# Editing a minibinder against a bacterial urease-associated protein

The target is a urease-associated protein from bacteria.

Target sequence: MLELRPTCEHCNTALPPASLQARICSFECTFCATCADTVLGNVCPNCGGGFAPRPIRPAHNWRNGNHLGNHPASAAVRHRPADPVSHAALAAALQAVPPGLR

Starting binder sequence: YRRELERFARELRSVEPKEVASLLRRFRRFMYRVLREKRGSFKEEDVRLALLGIENMVRKAESGEYEMAMLRRRFRNLKIFAMA

Computed backbone of the complex, before any changes:
């Protein structure tokens, strides 16, 4: 099940479940849109993959009990800022490559 | 190396399409010098990735199959790396 992480792993800004600013890689590393677009350049520092907007888990039970009440967000803060030197090297290799060809 | 990197950045902003490959080959030579002179300052994996970025950038420029915006992004990342 998709883990809804509470903050941006780079800048630690809050990303509550309703936020439209959360971005995730395929391994669920979570960043705010600003960090994903600027500091990270659409290259995940942990896998090299691209980012997508995080889906919204609804607060209300519209169907089948599939909501935050039954499936709460994670409270586990993961603040691991990208190393600027290592990320510059990774982005030099990958940023100009379409994500599907990485 | 800051002064040299700023000179390459200025040249890249105004370079004519026919001179792009030549400029980037000069930049590659400069980057190999940086990596040699700063040996031990970088993680081995990061050096490998930076070299891959440099070679891919030159290859794209030589083939003519590139967008200047993408080349400038790659140059910017290599500049950040070299300044570390």
């Amino acid at each position: 099940m998709l883990e809804l992480r509470p903050t941006c792993e780079h800048c630690n800004t809050a990303l509550p479940p309703a936020s439209l600013q959360a971005r995730i890689c395929s391994f669920e590393c979570t960043f705010c849109a600003t960090c994903a677009d600027t500091v990270l350049g659409n290259v995940c520092p942990n896998c090299g993959g691209g980012f997508a907007p995080r889906p919204i888990r609804p607060a209300h039970n519209w169907r089948n009990g599939n909501h935050l009440g039954n499936h709460p967000a994670s409270a586990a803060v993961r603040h691991r800022p990208a190393d600027p030197v290592s990320h510059a090297a990774l982005a030099a290799a990958l940023q100009a490559v379409p994500p599907g060809l990485r | 190396y800051r002064r040299e990197l700023e000179r390459f950045a200025r040249e890249l902003r105004s370079v004519e399409p026919k001179e792009v490959a030549s400029l980037l080959r000069r930049f590659r030579r400069f980057m190999y010098r940086v990596l040699r002179e700063k040996r031990g300052s970088f993680k081995e994996e990061d050096v490998r990735l930076a070299l891959l970025g440099i070679e891919n950038m030159v290859r794209k420029a030589e083939s003519g199959e590139y967008e200047m915006a993408m080349l400038r992004r790659r140059f910017r990342n290599l500049k950040i790396f070299a300044m570390a």

All structures and outcomes here are computed predictions, and none has been checked by experiment.

## Variant 1: N77Y

N77Y makes the modelled interaction stronger. In the binder's fourth helix, N77 rests against target A91 and A92 and hydrogen bonds to Q95. Tyrosine trades that bond for packing on Q95, adds A88, and reaches the target backbone at T38, V39 and G41 with new hydrogen bonds. The gain plausibly comes from one side chain spanning two separate stretches of the target. This becomes the best design so far.

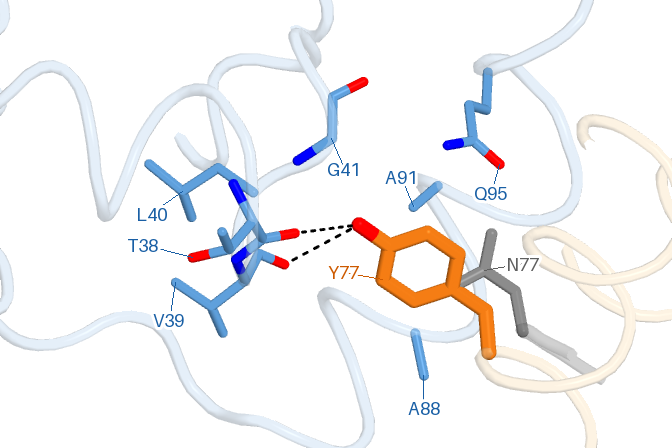
N77Y near target T38, V39, G41, A88, A91 and Q95, with the old side chain gray, the new one orange and the target's residues blue. Throughout, dashed lines are the polar contacts of just the one model drawn; the text follows the consensus of the predictions, so the two can differ.

## Variant 2: L49R

With L49R, the modelled interaction weakens, and the edit is dropped. From the binder's third helix, leucine packs against target A89, L90 and A93. Arginine touches the same residues, but brings a charge to a nonpolar patch that offers it no partner, which is the likely cost. Binder R74 also loses its hydrogen bond to the backbone of target A92.

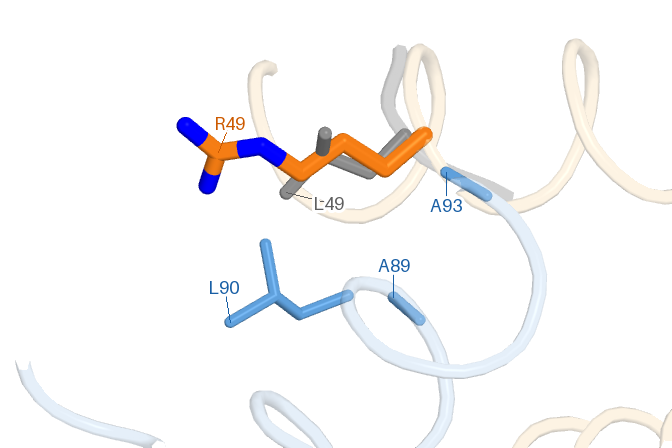
L49R beside target A89, L90 and A93.

## Variant 3: A50R and R73E

Together, A50R and R73E make the modelled interaction much weaker, and no reliable bound arrangement emerges. Beforehand, binder A50 only grazes target A89, while binder R73 packs on target Q95 and hydrogen bonds to the backbone of D37. Crowding at position 50 or the charge reversal at 73 could be responsible, and this pair cannot separate them. The variant is set aside.

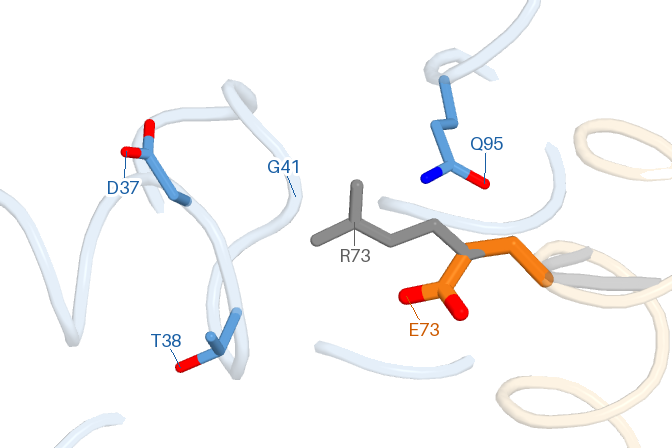
R73E near target D37, T38, G41 and Q95, with the variant laid onto the earlier design's pose.

## Variant 4: D46Y and R74M

Combining D46Y with R74M sharply weakens the modelled interaction and leaves the binder's placement uncertain. Binder D46 had hydrogen bonded to target S86 and packed on S86 and A89, while binder R74 had bonded to the target backbone at A92 and touched A96. Tyrosine is far bulkier than aspartate, and methionine cannot donate arginine's hydrogen bond, so either could do harm. Neither is kept.

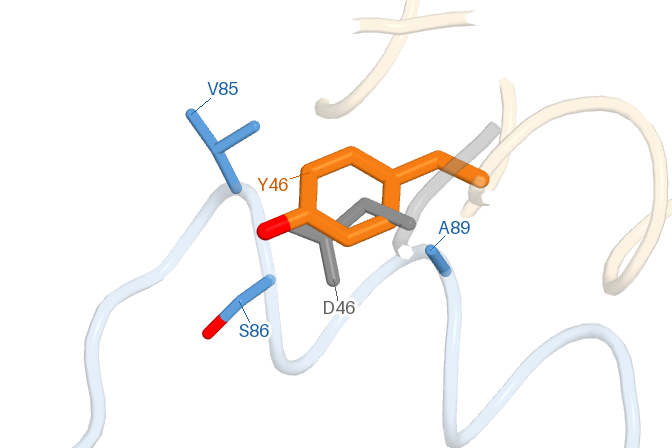
D46Y beside target V85, S86 and A89.

## Variant 5: A84M

The modelled interaction becomes much weaker with A84M, so alanine stays. This is the binder's last residue, just past the fourth helix, and both side chains touch target V85. Further away, binder R74 loses its hydrogen bond to target A92, and binder Y77 stops packing on that same residue. The longer side chain may nudge the helix out of position, though the local contact does not explain so large a loss.

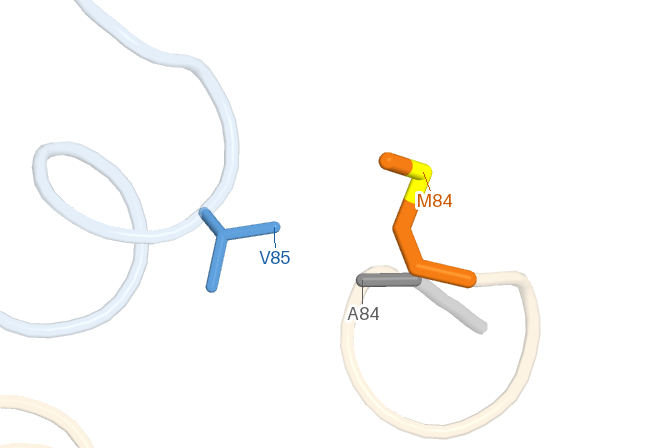
A84M next to target V85.

## Variant 6: R74N

R74N strengthens the modelled interaction. Asparagine keeps the hydrogen bond to the backbone of target A92 and packs on A92 and Q95, where arginine had reached to A96. Nearby, binder R73 gains a hydrogen bond to target Q95, and binder M70 loses contact with it. A short polar side chain may simply fit better where the target's helix ends. The best design so far now carries N77Y and R74N.

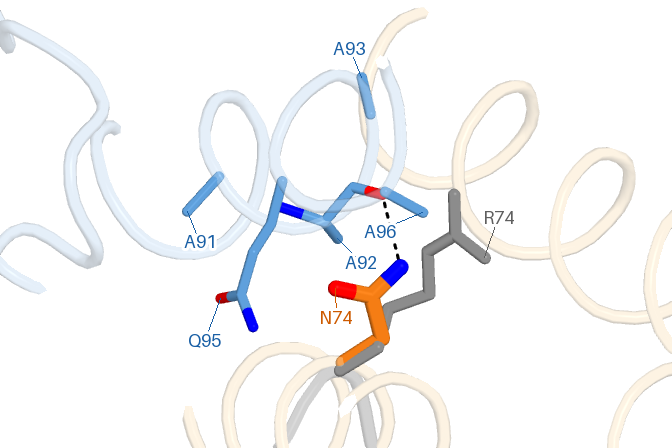
R74N among target A91, A92, A93, Q95 and A96.

## Variant 7: R73N and Y77F

R73N with Y77F leaves the modelled interaction about the same, and the pair is not adopted. Binder N73 only brushes target Q95, giving up arginine's hydrogen bond. Binder F77 lacks the hydroxyl and loses tyrosine's backbone bonds, but its ring packs on target V39, G41, A88 and A91. Binder R76 meanwhile picks up a bond to the backbone of target T38. The ring may supply much of tyrosine's value, although these other changes could be masking a loss.

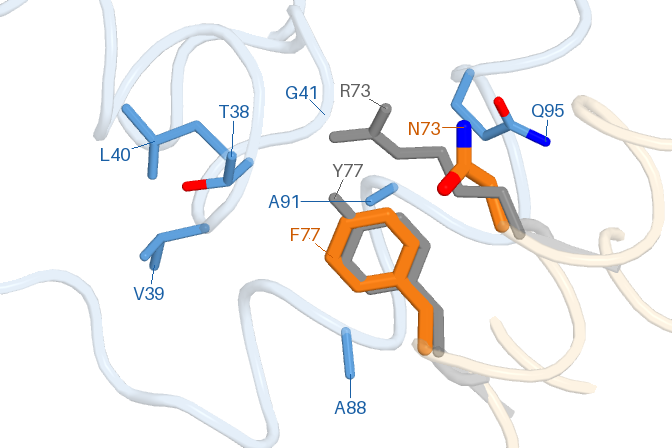
Y77F and R73N near target T38, V39, G41, A88, A91 and Q95.

## Variant 8: R73E and F81M

The pair R73E and F81M gives a stronger modelled interaction. Binder E73 gives up arginine's hydrogen bond to target Q95 and hardly meets it. In the same helix, binder M81 keeps phenylalanine's contact with target A89 but lets go of V85, and binder R76 gains a hydrogen bond to the target backbone at T38.

Flexible methionine may settle more easily against the target's helix, or glutamate may help position R76, but neither edit is tested alone. Both join the best design so far. Since R73E is tolerated here, A50R becomes the likelier culprit in variant 3, though the backgrounds differ.

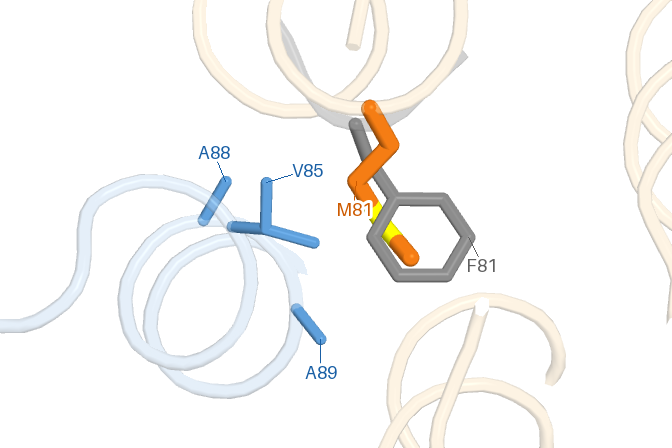
F81M beside target V85, A88 and A89.

## Variant 9: M70D and R76E

Introducing M70D and R76E weakens the modelled interaction, and both are discarded. Binder D70 still touches target A96, as methionine did, and adds a backbone hydrogen bond with Q95, while binder K60 gains one to target A96. However, binder E76 has no stable contact with the target, and the bonds from both R76 and Y77 to the backbone of target T38 disappear. Losing that attachment may outweigh the gains, though the added negative charge could also matter.

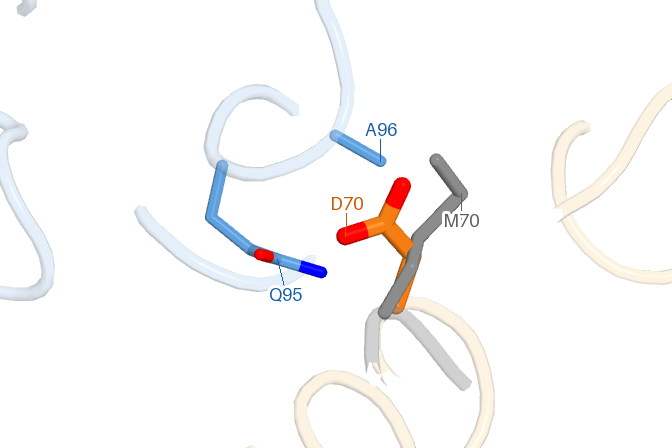
M70D near target Q95 and A96.

## Variant 10: D46T

D46T makes the modelled interaction far weaker, with no dependable placement of the binder. Aspartate, in the binder's third helix, hydrogen bonds to target S86 and lies against S86 and A89. Threonine can also hydrogen bond, but it is neutral, branches close to the backbone and is less comfortable in a helix. Being small and polar is apparently not enough here, and D46 is retained.

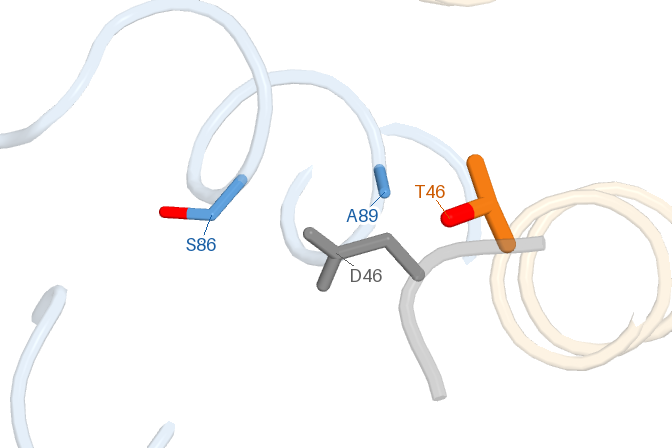
D46T beside target S86 and A89.

## Variant 11: Y77N

Y77N, a return to the starting residue, yields a weaker modelled interaction. Asparagine still packs on target A88, A91 and A92 and recovers its hydrogen bond to Q95, but no longer reaches the backbone of T38, V39 and G41. Binder R76 loses its bond to target T38 too. This mirrors variant 1 and supports the value of spanning both target segments, so tyrosine stays.

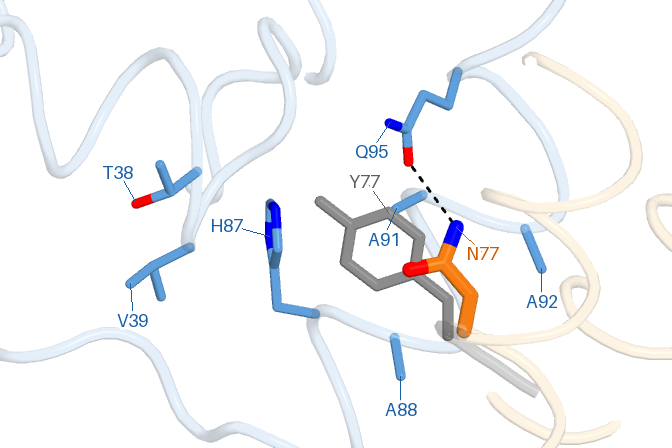
Y77N with target T38, V39, A88, A91, A92 and Q95.

## Variant 12: I80P

A large drop in the modelled interaction follows I80P, which is rejected. Proline touches target A88 just as isoleucine does, but it lacks the backbone NH that a helix needs for its internal hydrogen bonding. It probably distorts the end of the binder's fourth helix. Consistent with that, binder Y77, a turn away, loses its bond to the backbone of target V39 and picks up contact with Q95.

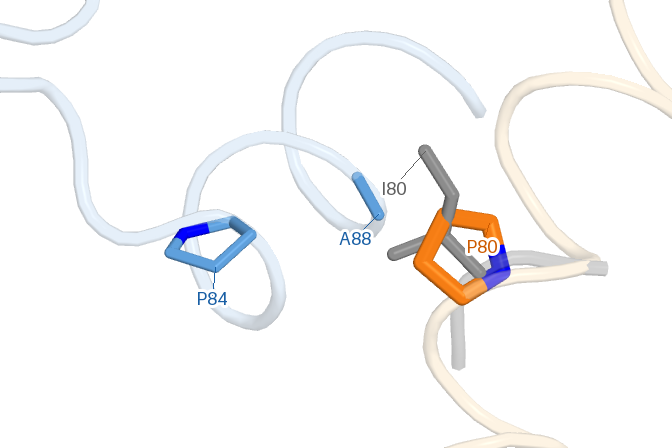
I80P near target P84 and A88.

## Variant 13: A50Y and I80M

With A50Y and I80M, the modelled interaction is much weaker. Where alanine scarcely met the target, binder Y50 packs on target A88 and A89 and hydrogen bonds to the backbone of V85. Binder M80 keeps isoleucine's contact with target A88, but binder M81 loses A89. The new ring may displace existing packing, which would fit the suspicion about A50R, although I80M cannot be cleared. Neither edit goes forward.

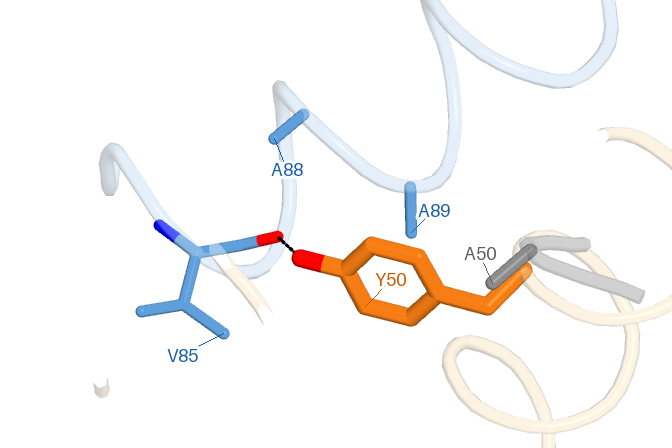
A50Y against target V85, A88 and A89.

## Variant 14: E73R and Y77I

E73R together with Y77I greatly weakens the modelled interaction, and the variant is dropped. Binder R73 regains its hydrogen bond to target Q95, and binder I77 packs on target A88, A91, A92 and Q95. Yet tyrosine's bonds to the target backbone at T38, V39 and G41 vanish, along with binder R76's bond to T38. Unlike phenylalanine, isoleucine does not touch that segment at all. This is a plausible cause, but reversing the charge at 73 may contribute.

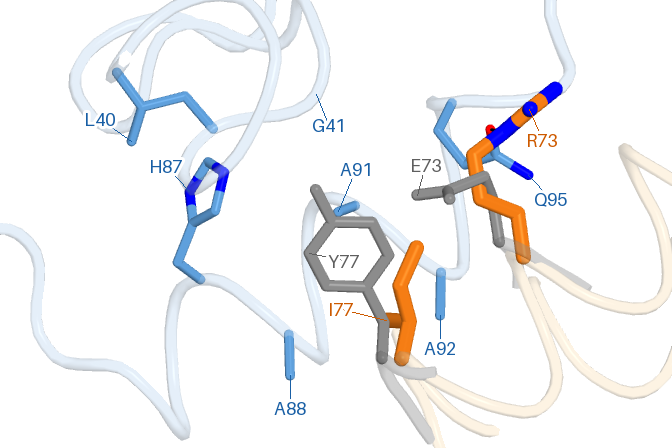
Y77I and E73R near target L40, G41, A88, A91, A92 and Q95.

## Variant 15: L78E

Under L78E the modelled interaction is far weaker, and the prediction no longer settles on a convincing complex. Leucine, in the binder's fourth helix, packs against target A92. An alanine methyl group offers nothing to a carboxylate, so glutamate would probably pay to shed its water and get little back. Leucine remains.

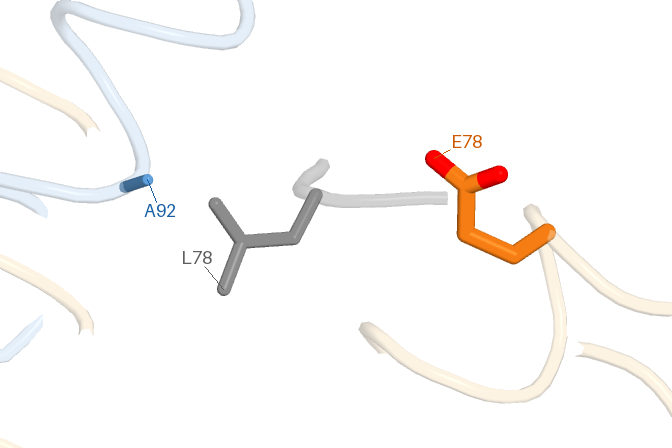
L78E next to target A92, with the variant laid onto the earlier design's pose.

## Variant 16: L49I

L49I weakens the modelled interaction by a wide margin and is not kept. Binder L49 covers target A89, L90 and A93, whereas isoleucine touches only L90, with binder A50 now packing on A89. The two side chains have the same atoms, but isoleucine branches nearer the backbone. This patch therefore seems to select for shape as well as nonpolar character.

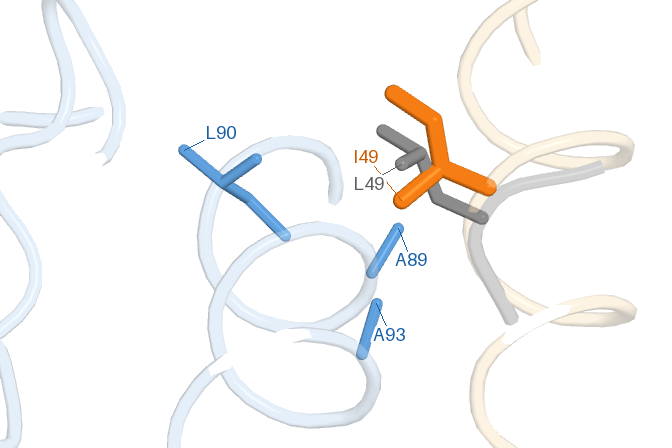
L49I beside target A89, L90 and A93.

## Variant 17: D46P and L49I

Pairing D46P with L49I leaves the modelled interaction much weaker and the bound position unresolved. Proline cannot offer aspartate's hydrogen bond to target S86 and may disturb the binder's third helix, while isoleucine replaces the leucine that covered target A89, L90 and A93. L49I is already very costly alone, so proline's share is unclear. Both are discarded.

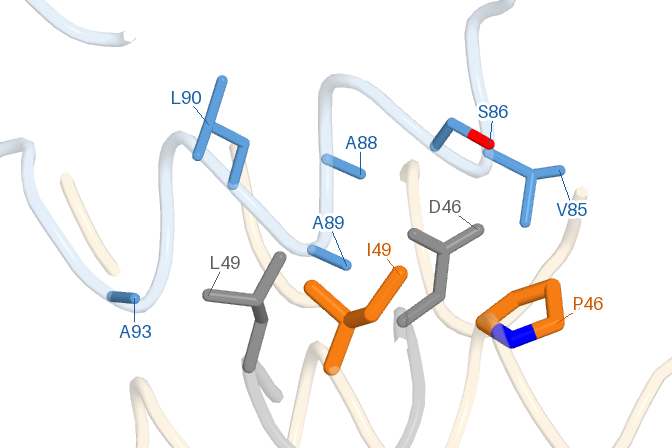
L49I and D46P near target V85, S86, A89, L90 and A93, with the variant laid onto the earlier design's pose.

## Variant 18: N56Q

The modelled interaction is essentially unchanged by N56Q. In the binder's third helix, N56 only skims target A96 and V97, and the longer glutamine reaches the backbone of target A93 with a hydrogen bond. At the edge of the interface, such a bond may do little more than replace one to water. The best design so far keeps asparagine.

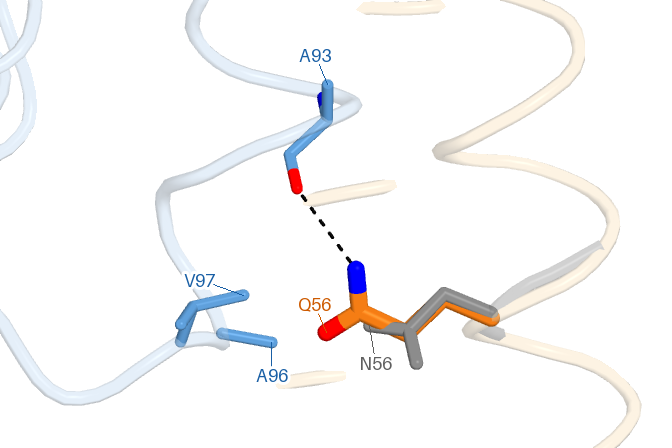
N56Q near target A93, A96 and V97.

## Variant 19: D46N

D46N makes the modelled interaction much weaker, and the binder has no trustworthy placement. Asparagine nearly matches aspartate in size and could in principle still hydrogen bond to target S86, but it swaps the charged carboxylate for a neutral amide. Taken with D46T, this suggests that the carboxylate itself matters, perhaps as a strong hydrogen bond acceptor near the start of the target's helix. Aspartate stays.

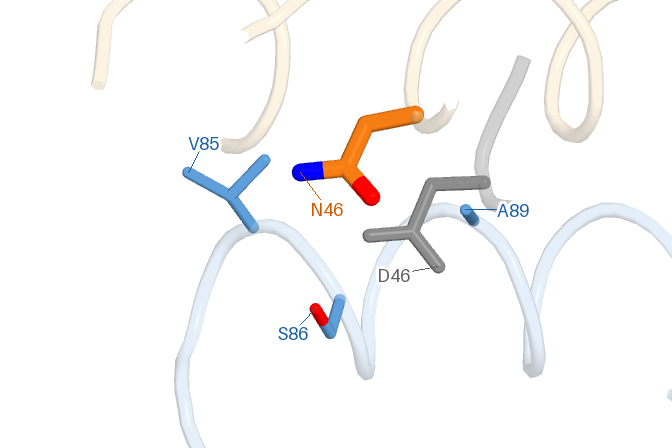
D46N near target V85, S86 and A89, with the variant laid onto the earlier design's pose.

## The final design

The best design overall is variant 8, which carries R73E, R74N, Y77 in place of N77, and F81M. Its modelled interaction is far stronger than that of the starting binder, and its interface is predicted with confidence.

Final binder sequence: YRRELERFARELRSVEPKEVASLLRRFRRFMYRVLREKRGSFKEEDVRLALLGIENMVRKAESGEYEMAMLRENFRYLKIMAMA

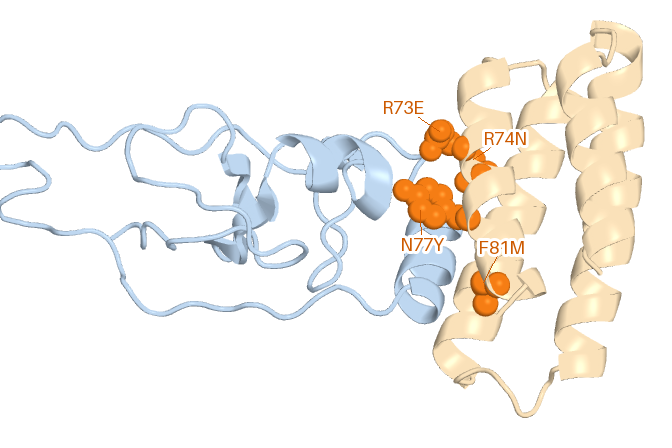
The whole final complex, with the target pale blue, the binder pale orange and the side chains that differ from the start as orange spheres.

## What this target wants from a binder

The predictions favor a close nonpolar fit along the target's alanine-rich helix from P84 to A93, with polar contacts at each end. Binder L49 covers target A89, L90 and A93, and neither arginine nor isoleucine can stand in for it. Binder L78, I80 and M81 meet target A92, A88 and A89 respectively. Near the start of that helix, the preference is for aspartate at binder position 46, bonded to target S86, which binder K43 also reaches. At the far end, asparagine is favored over arginine at binder position 74, and in the final design it bonds to target Q95.

The predictions also favor an aromatic residue at binder position 77, bridging from that helix to the target segment from T38 to G41. Tyrosine does this with hydrogen bonds to the backbone, supported by binder R76, and phenylalanine may serve too.

The changes they disfavor are charges against the nonpolar patches at binder positions 49 and 78, proline at 80, and every replacement tried for D46. Extra bulk is also disfavored at 84, and probably at 50. A new contact is no guarantee of a stronger modelled interaction, especially if it disturbs packing that is already in place.